Interviewer: The target is a coil containing protein from unclassified Caudoviricetes: MSNITIKEEFLAGTSFKAAITEARDLSRRMSVAYVEFQFNGVTCNIGQDADLFLAEEDYRDGATRITYA

The starting binder is a nanobody: QVQLVESGGGLVQAGGSLRLSCAASGRTFSIFIMGWFRQAPGKEREFVAAIIVSSGSRYYADSVKGRFTISRDNAKNTVYLQMNSLKPEDTAVYYCAAIERPSPSSSSTSDMYWGQGTQVTVSS

Co-folded model of the target and the binder:
Amino acid sequence: MSNITIKEEFLAGTSFKAAITEARDLSRRMSVAYVEFQFNGVTCNIGQDADLFLAEEDYRDGATRITYA
Amino acid sequence: QVQLVESGGGLVQAGGSLRLSCAASGRTFSIFIMGWFRQAPGKEREFVAAIIVSSGSRYYADSVKGRFTISRDNAKNTVYLQMNSLKPEDTAVYYCAAIERPSPSSSSTSDMYWGQGTQVTVSS
Repeated sequence: MSNITIKEEFLAGTSFKAAITEARDLSRRMSVAYVEFQFNGVTCNIGQDADLFLAEEDYRDGATRITYA
Repeated sequence: QVQLVESGGGLVQAGGSLRLSCAASGRTFSIFIMGWFRQAPGKEREFVAAIIVSSGSRYYADSVKGRFTISRDNAKNTVYLQMNSLKPEDTAVYYCAAIERPSPSSSSTSDMYWGQGTQVTVSS
């Protein structure tokens, strides 16, 4: 596994759940540590084994940064 | 469908250079994240470099930073990997890969597409 973080942008209209799901899939497919993206001002770093349920909870709770490996 | 055609592999002495090419067809080039992976005998396939075609953002594995450069030619729908200061440890089959950029829908239909692979052999 590379310690690389790839910065991505999702198209307008993408749901948070779709964004973190695709980010985890992309990190797995590319064998990189994280996919980083901005979602409504929230900085997200999502890795290959990220717990998407916890990420959604953090977003709902108003977190400004969400990081799961 | 999407086709990736690689070229440019070969045998080279340590310290030498090679340039790999990967021509993509079947979809609009700008939707891809394009990359290079390599696999040496008995090892897992590993990330080498990637470029987000739309933005030009580039990423490299630590083992190749400063020696390899990924680039693109949008007019030819082609990505390149310039490999300089080659080492015997760089010996591998190099694969071009393409991933469609994430879409707004929850369920992605995008796949990861692979080229046929091209052998790079670096002798001492």

Where do they meet?

Designer: The site combines the target's N-terminal strand and flanking loops, from S2 to L11, with a helix carrying E22, D25, L26, R29 and M30. The binder's Y59, in CDR2, lies along the strand. Its framework residues F37 and F47, and I33 in CDR1, gather around target M30, while CDR3 reaches both strand and helix. Numbering is sequential along each chain, not by an antibody scheme. The structures and binding effects are computed, not measured, and may be mistaken.

Interviewer: Call the best design so far the working design. S108->G would impair its recognition of the target. True?

Designer: Not true; predicted recognition stays steady. The binder's S108, in CDR3, only grazes target E22, while glycine makes a backbone hydrogen bond to it. Added flexibility may offset that bond. Serine stays.

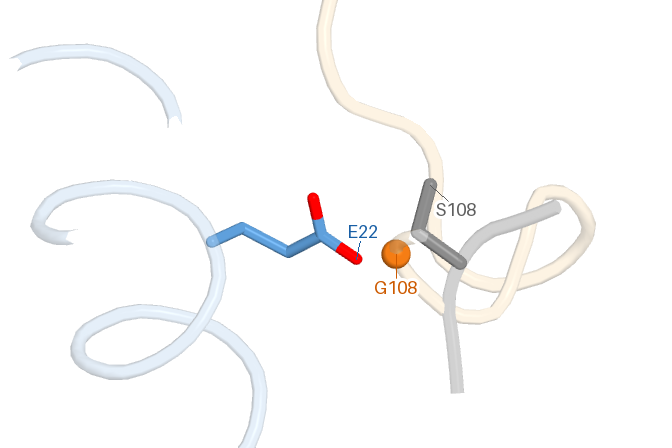
S108->G beside target E22, with the old side chain gray, the new residue orange and the target's residues blue. Dashes in these pictures mark polar contacts in a single prediction; the discussion ignores those that don't recur across predictions.

Interviewer: Compare the mutant carrying P102->H, P104->L, S105->I and M112->W with the working design. Which binds more tightly?

Designer: The working design, by a wide predicted margin. In its CDR3, P102 rests against target F10 and E22, P104 against L11 and M112 against R29, while S105 has no lasting contact. The mutant has no reliable placement. Losing two prolines could loosen the loop, but this mutant cannot separate the four substitutions.

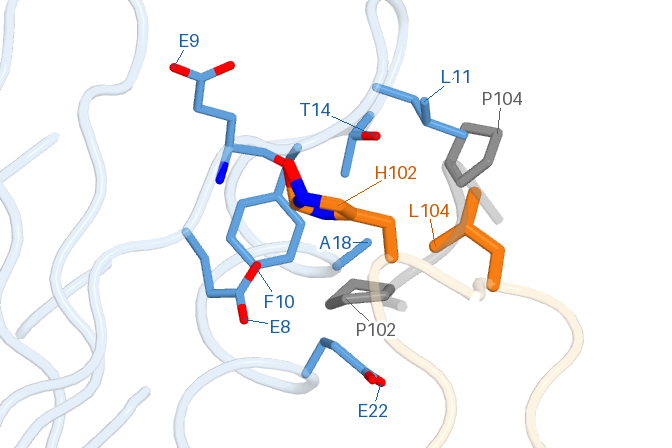
P102->H and P104->L near target F10, L11 and E22.

Interviewer: Would P102->M alone make binding worse or better?

Designer: Neither, in the prediction. Methionine keeps the contact with target E22 and loses the one with F10, which suggests that neither the proline ring nor the F10 contact is essential. The working design keeps proline.

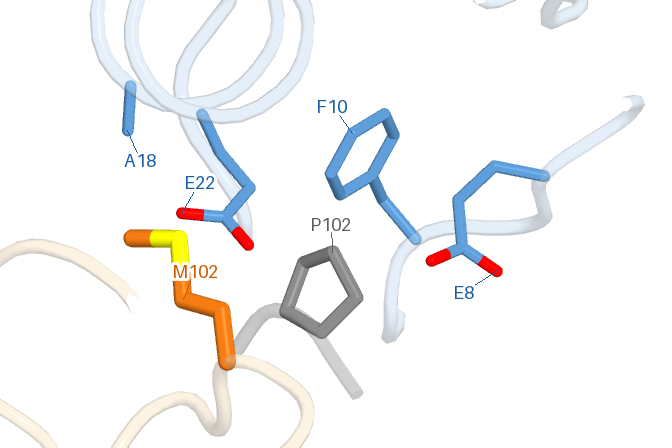
P102->M with target E8, F10, A18 and E22.

Interviewer: S110->L would impair recognition. True?

Designer: Not true; recognition is predicted to improve. Serine, in CDR3, offers only a backbone hydrogen bond to target R29. Leucine keeps it, adds another to D25 and settles against E22, D25 and L26. Covering the helix's nonpolar surface probably outweighs the contacts lost elsewhere, those of binder I33, P102 and P104 with target M30, F10 and L11, respectively. L110 joins the working design.

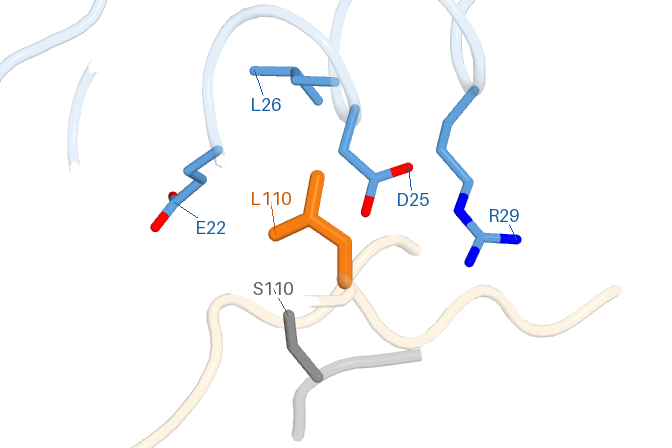
S110->L with target E22, D25, L26 and R29.

Interviewer: Which binds more tightly, the R101->D mutant or this working design?

Designer: The working design is predicted to, by far. The binder's R101, in CDR3, forms a salt bridge with target E8 and a hydrogen bond to the backbone of E9. Aspartate is short and negative, so it probably repels this acidic patch, and no convincing complex emerges.

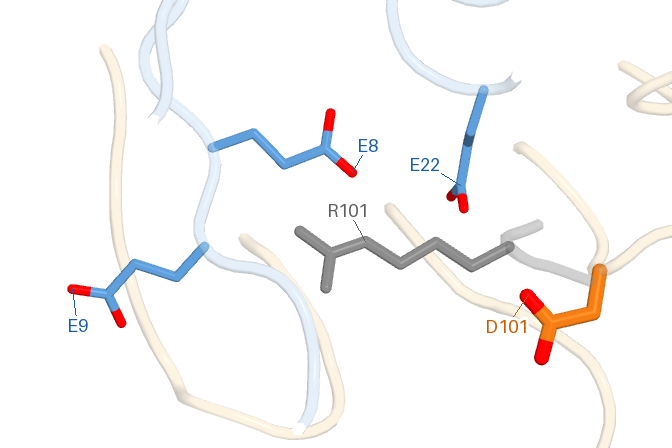
R101->D with target E8, E9 and E22.

Interviewer: Would the uncharged R101->S be worse or better?

Designer: Far worse for predicted binding, again with no dependable placement. Serine brings no negative charge, so simply losing arginine's reach and attraction to target E8 seems enough. Arginine stays.

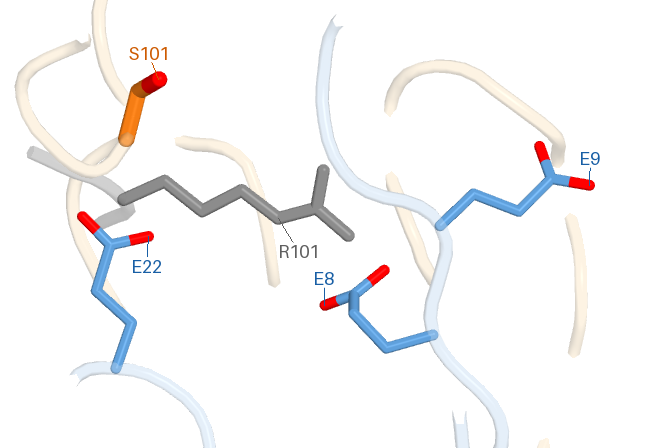
R101->S near target E8, E9 and E22.

Interviewer: L110->N would impair recognition. True?

Designer: True, predicted recognition suffers. Asparagine hydrogen bonds to target E22 and keeps the backbone bond to R29, but gives up leucine's packing and the bond to D25. Target M30 also trades binder F47 for I33. A small polar side chain appears a poor exchange for covering the helix, so leucine remains.

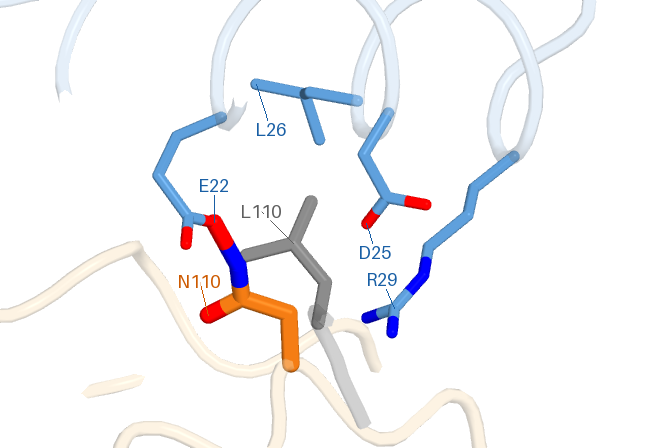
L110->N with target E22, D25, L26 and R29.

Interviewer: Compare I33->R, Y59->L, R101->L and M112->L together with the working design. Which binds more tightly?

Designer: The prediction strongly favors the working design and cannot place the mutant with confidence. Binder I33 normally touches target L26, Y59 covers I4, T5 and I6 while bonding to the K7 backbone, and M112 meets R29. Losing the R101 salt bridge could be enough, so the cost of the other substitutions is unknown.

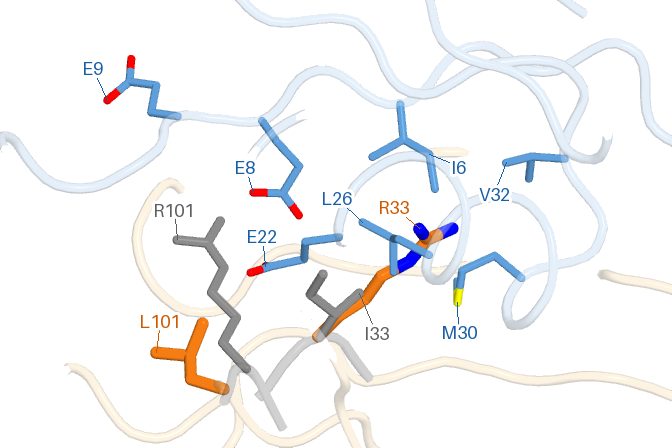
I33->R and R101->L, overlaid on the working design's pose, with target E8, E9, L26 and M30.

Interviewer: Would Y59->Q, R101->Y, S108->D and L110->D together make binding worse or better?

Designer: Far worse, as modelled, with no trustworthy arrangement. The binder loses its ring against the strand, its salt bridge and its leucine against the helix; S108 only brushes target T21. Two new aspartates near the helix's acidic residues may add repulsion, but no single cause is isolated.

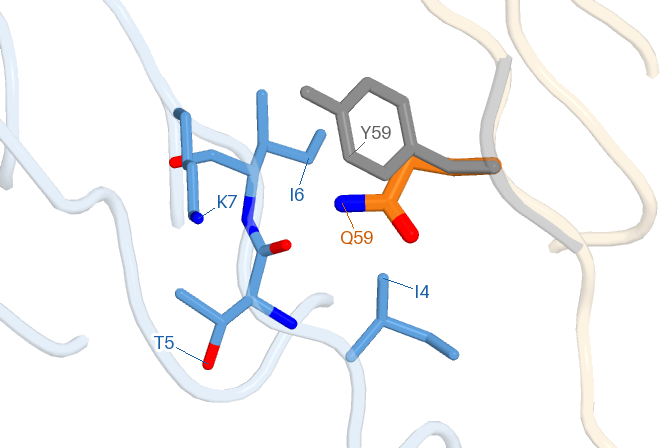
Y59->Q, overlaid on the working design's pose, with target I4, T5, I6 and K7.

Interviewer: M112->W by itself would impair recognition. True?

Designer: True, and the predicted loss is large. Methionine lies against target R29, whereas the tryptophan mutant finds no reliable fit. Perhaps a flexible chain is accommodated where a rigid double ring is not. This substitution could also account for the earlier mutant that contained it.

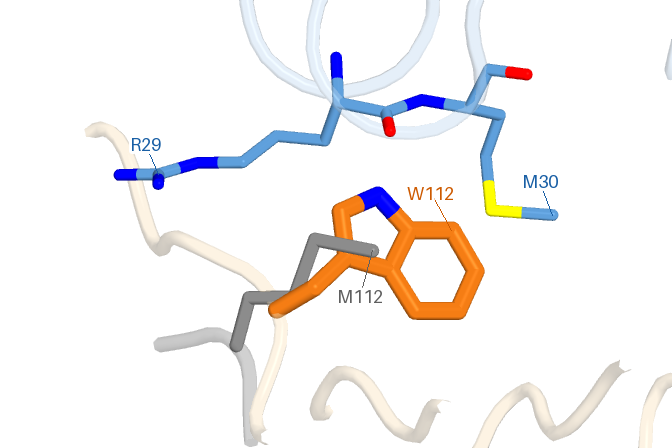
M112->W, overlaid on the working design's pose, with target R29 and M30.

Interviewer: Between R101->Q and the working design, which binds more tightly?

Designer: The working design, by a large computed margin. Glutamine is fairly long and can donate hydrogen bonds, but it cannot form the salt bridge to target E8, and the mutant's placement is uncertain. That points toward a need for positive charge.

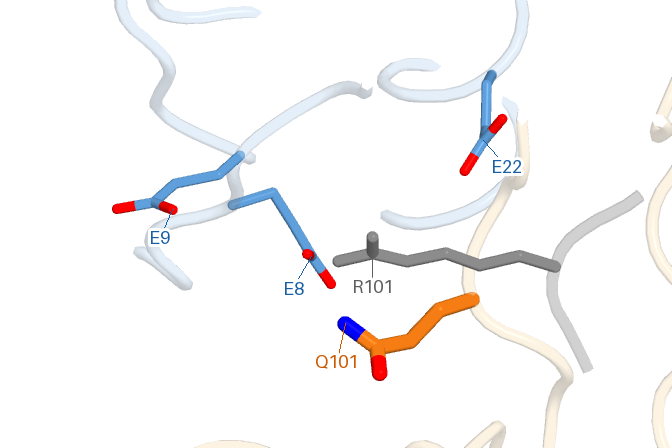
R101->Q, overlaid on the working design's pose, with target E8, E9 and E22.

Interviewer: Would combining I33->L, R101->E, P102->S and T109->G be worse or better?

Designer: Predicted binding is far worse, and no clear complex forms. Beforehand, binder I33 meets target L26, P102 meets E22, and T109 skims D25 and R29. Reversing the charge opposite target E8 is the likeliest cause, though the other substitutions may contribute.

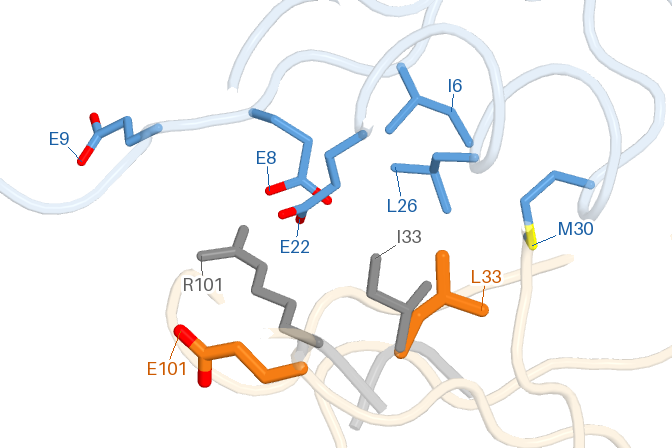
I33->L and R101->E, overlaid on the working design's pose, with target E8, E9, L26 and M30.

Interviewer: L110->K would impair recognition. True?

Designer: Not true; it is expected to hold steady. Lysine retains only the backbone bond to target R29. Elsewhere, binder I99 gains target R29 and P102 gains E8 and F10, while binder F47 and I99 lose M30 and R101 loses its bond to E9. Positive charge near target E22 and D25 may compensate for the lost packing, but the contacts don't settle it. Leucine stays.

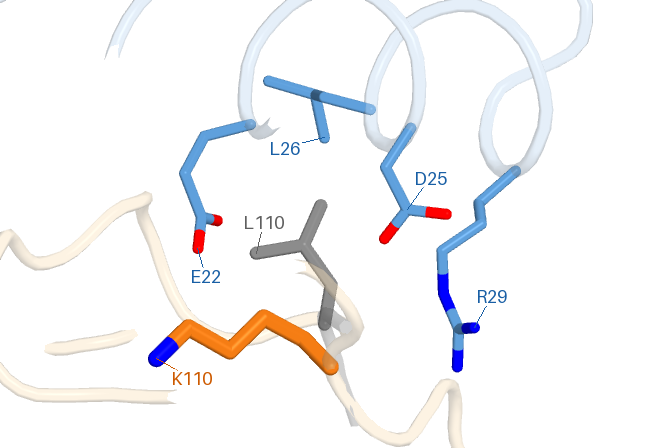
L110->K with target E22, D25, L26 and R29.

Interviewer: Compare I52->N with the working design. Which binds more tightly?

Designer: The working design does, in the prediction. The binder's I52, in CDR2, makes only glancing contact with target I6, K7 and E8, yet the mutant cannot be placed reliably. Such light contact doesn't explain the loss; isoleucine might support the neighboring binder loops.

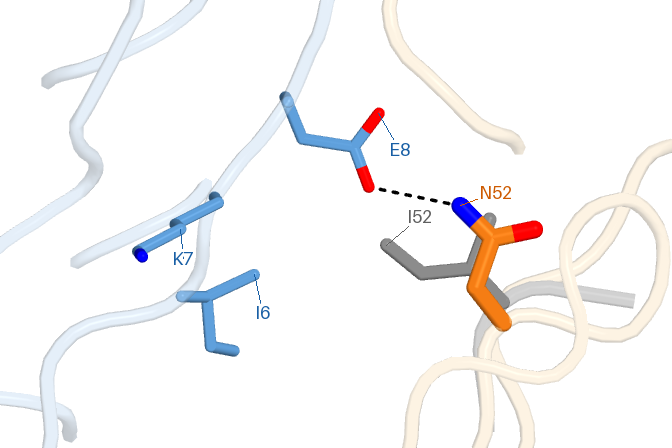
I52->N with target I6, K7 and E8.

Interviewer: Would L110->Y make binding worse or better?

Designer: Better, in the prediction. Tyrosine preserves the packing against target E22, D25 and L26 and both backbone bonds, and reaches E8 with a hydrogen bond. A broad ring with a polar tip plausibly suits a nonpolar patch edged by acids. Binder I33 regains target M30 and T109 settles on D25, although I99 loses L26 and R101 loses its bond to E9. Y110 is carried forward.

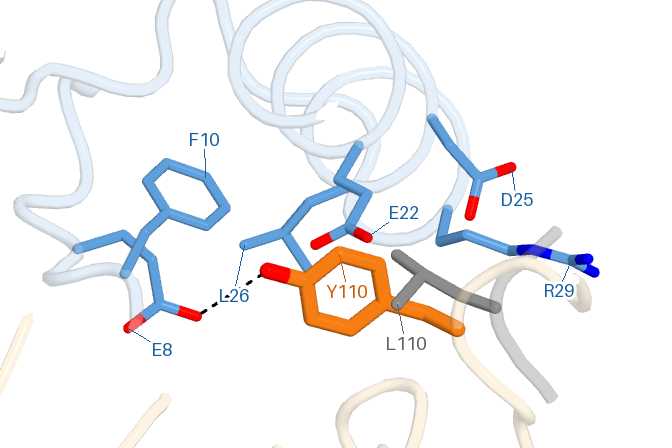
L110->Y with target E8, E22, D25, L26 and R29.

Interviewer: On that background, R101->Y would impair recognition. True?

Designer: True, severely so in the prediction. Arginine lies against target E8 and still forms the salt bridge; with tyrosine, there is no credible placement. Bulk and a hydroxyl apparently cannot replace the charge.

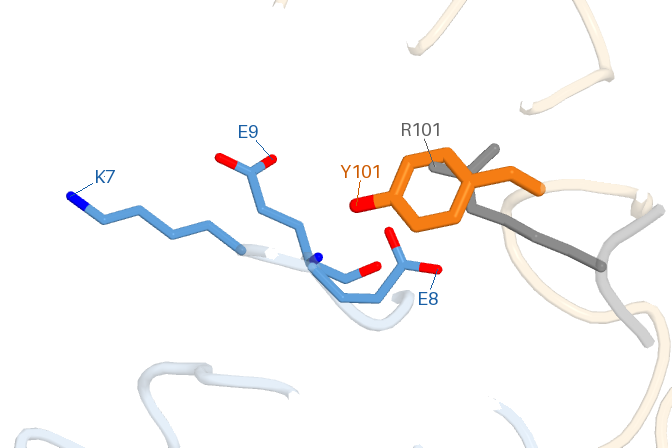
R101->Y, overlaid on the working design's pose, with target K7, E8 and E9.

Interviewer: Which binds more tightly, the I99->L mutant or the working design?

Designer: Neither; they look equivalent as modelled. The binder's I99, in CDR3, rests on target M30. Leucine keeps that contact and adds target R29, while binder I33 loses M30. Two nonpolar side chains of the same size seem to serve equally here, and the working design keeps isoleucine.

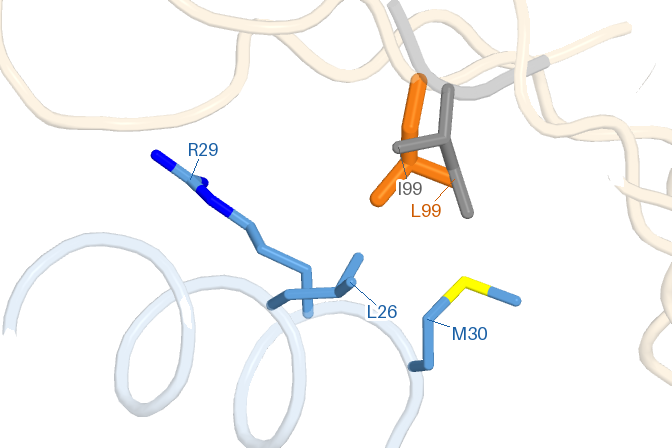
I99->L with target L26, R29 and M30.

Interviewer: Would R58->T, I99->V, R101->K and T109->L together make binding worse or better?

Designer: Predicted binding is better, and all four substitutions are kept. Binder K101 maintains the salt bridge with target E8 and restores the bond to the E9 backbone. Also in CDR3, V99 and L109 touch target M30 and D25, as their predecessors do. Position 58, in CDR2, has no steady contact either way. Binder I33 loses M30, and Y110 loses its bond to E8, so that bond seems dispensable. No one substitution can take the credit.

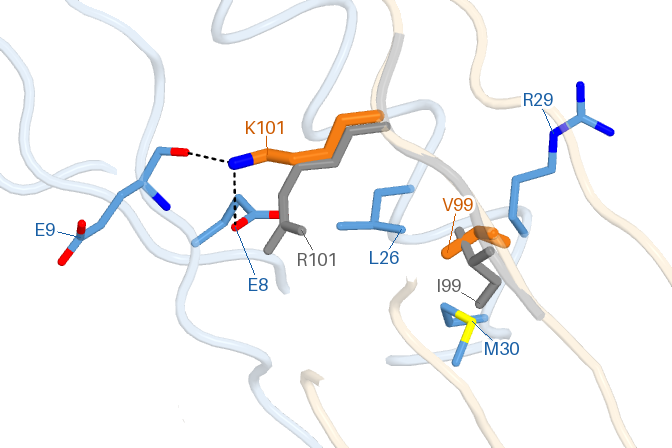
I99->V and R101->K with target E8, E9, L26, R29 and M30.

Interviewer: Which design is best overall?

Designer: That last mutant, which differs from the start by R58->T, I99->V, R101->K, T109->L and S110->Y. It is predicted to bind far better than the starting nanobody, although confidence in its modelled interface is only moderate.

Its sequence is: QVQLVESGGGLVQAGGSLRLSCAASGRTFSIFIMGWFRQAPGKEREFVAAIIVSSGSTYYADSVKGRFTISRDNAKNTVYLQMNSLKPEDTAVYYCAAVEKPSPSSSSLYDMYWGQGTQVTVSS

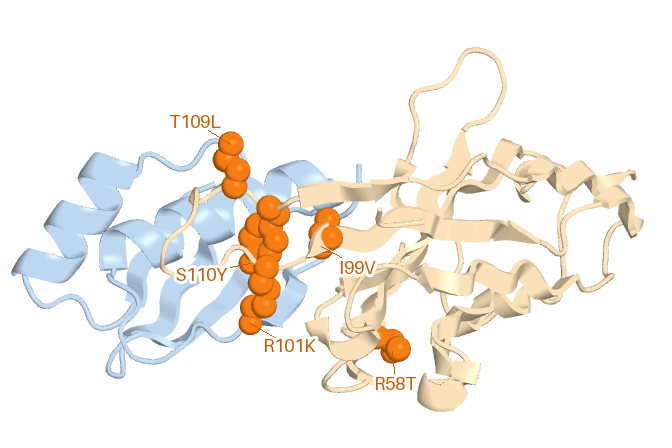
The whole final complex, with the target pale blue, the binder pale orange and the side chains that differ from the start as orange spheres.

Interviewer: So what does this target want from a binder?

Designer: The predictions most clearly favor a long, positively charged side chain at binder position 101, opposite target E8. Arginine and lysine both make that salt bridge, and every mutant with an acidic or neutral residue there fares far worse. At position 110 they favor a large side chain lying across target E22, D25 and L26. Tyrosine does best, lysine matches leucine despite lacking its packing, and the small polar serine and asparagine trail.

Around those two, the favored design keeps nonpolar contacts with the helix: binder I33 on target L26, binder F37 and an aliphatic residue at 99 on target M30, and binder M112 on target R29. The binder's F47 and Y59 cover the target's N-terminal stretch, though no mutant isolates their contribution. Positions 102 and 108 appear more forgiving, accepting methionine and glycine, respectively. The predictions argue against losing the positive charge at 101, a small polar residue at 110, tryptophan at 112 and asparagine at 52.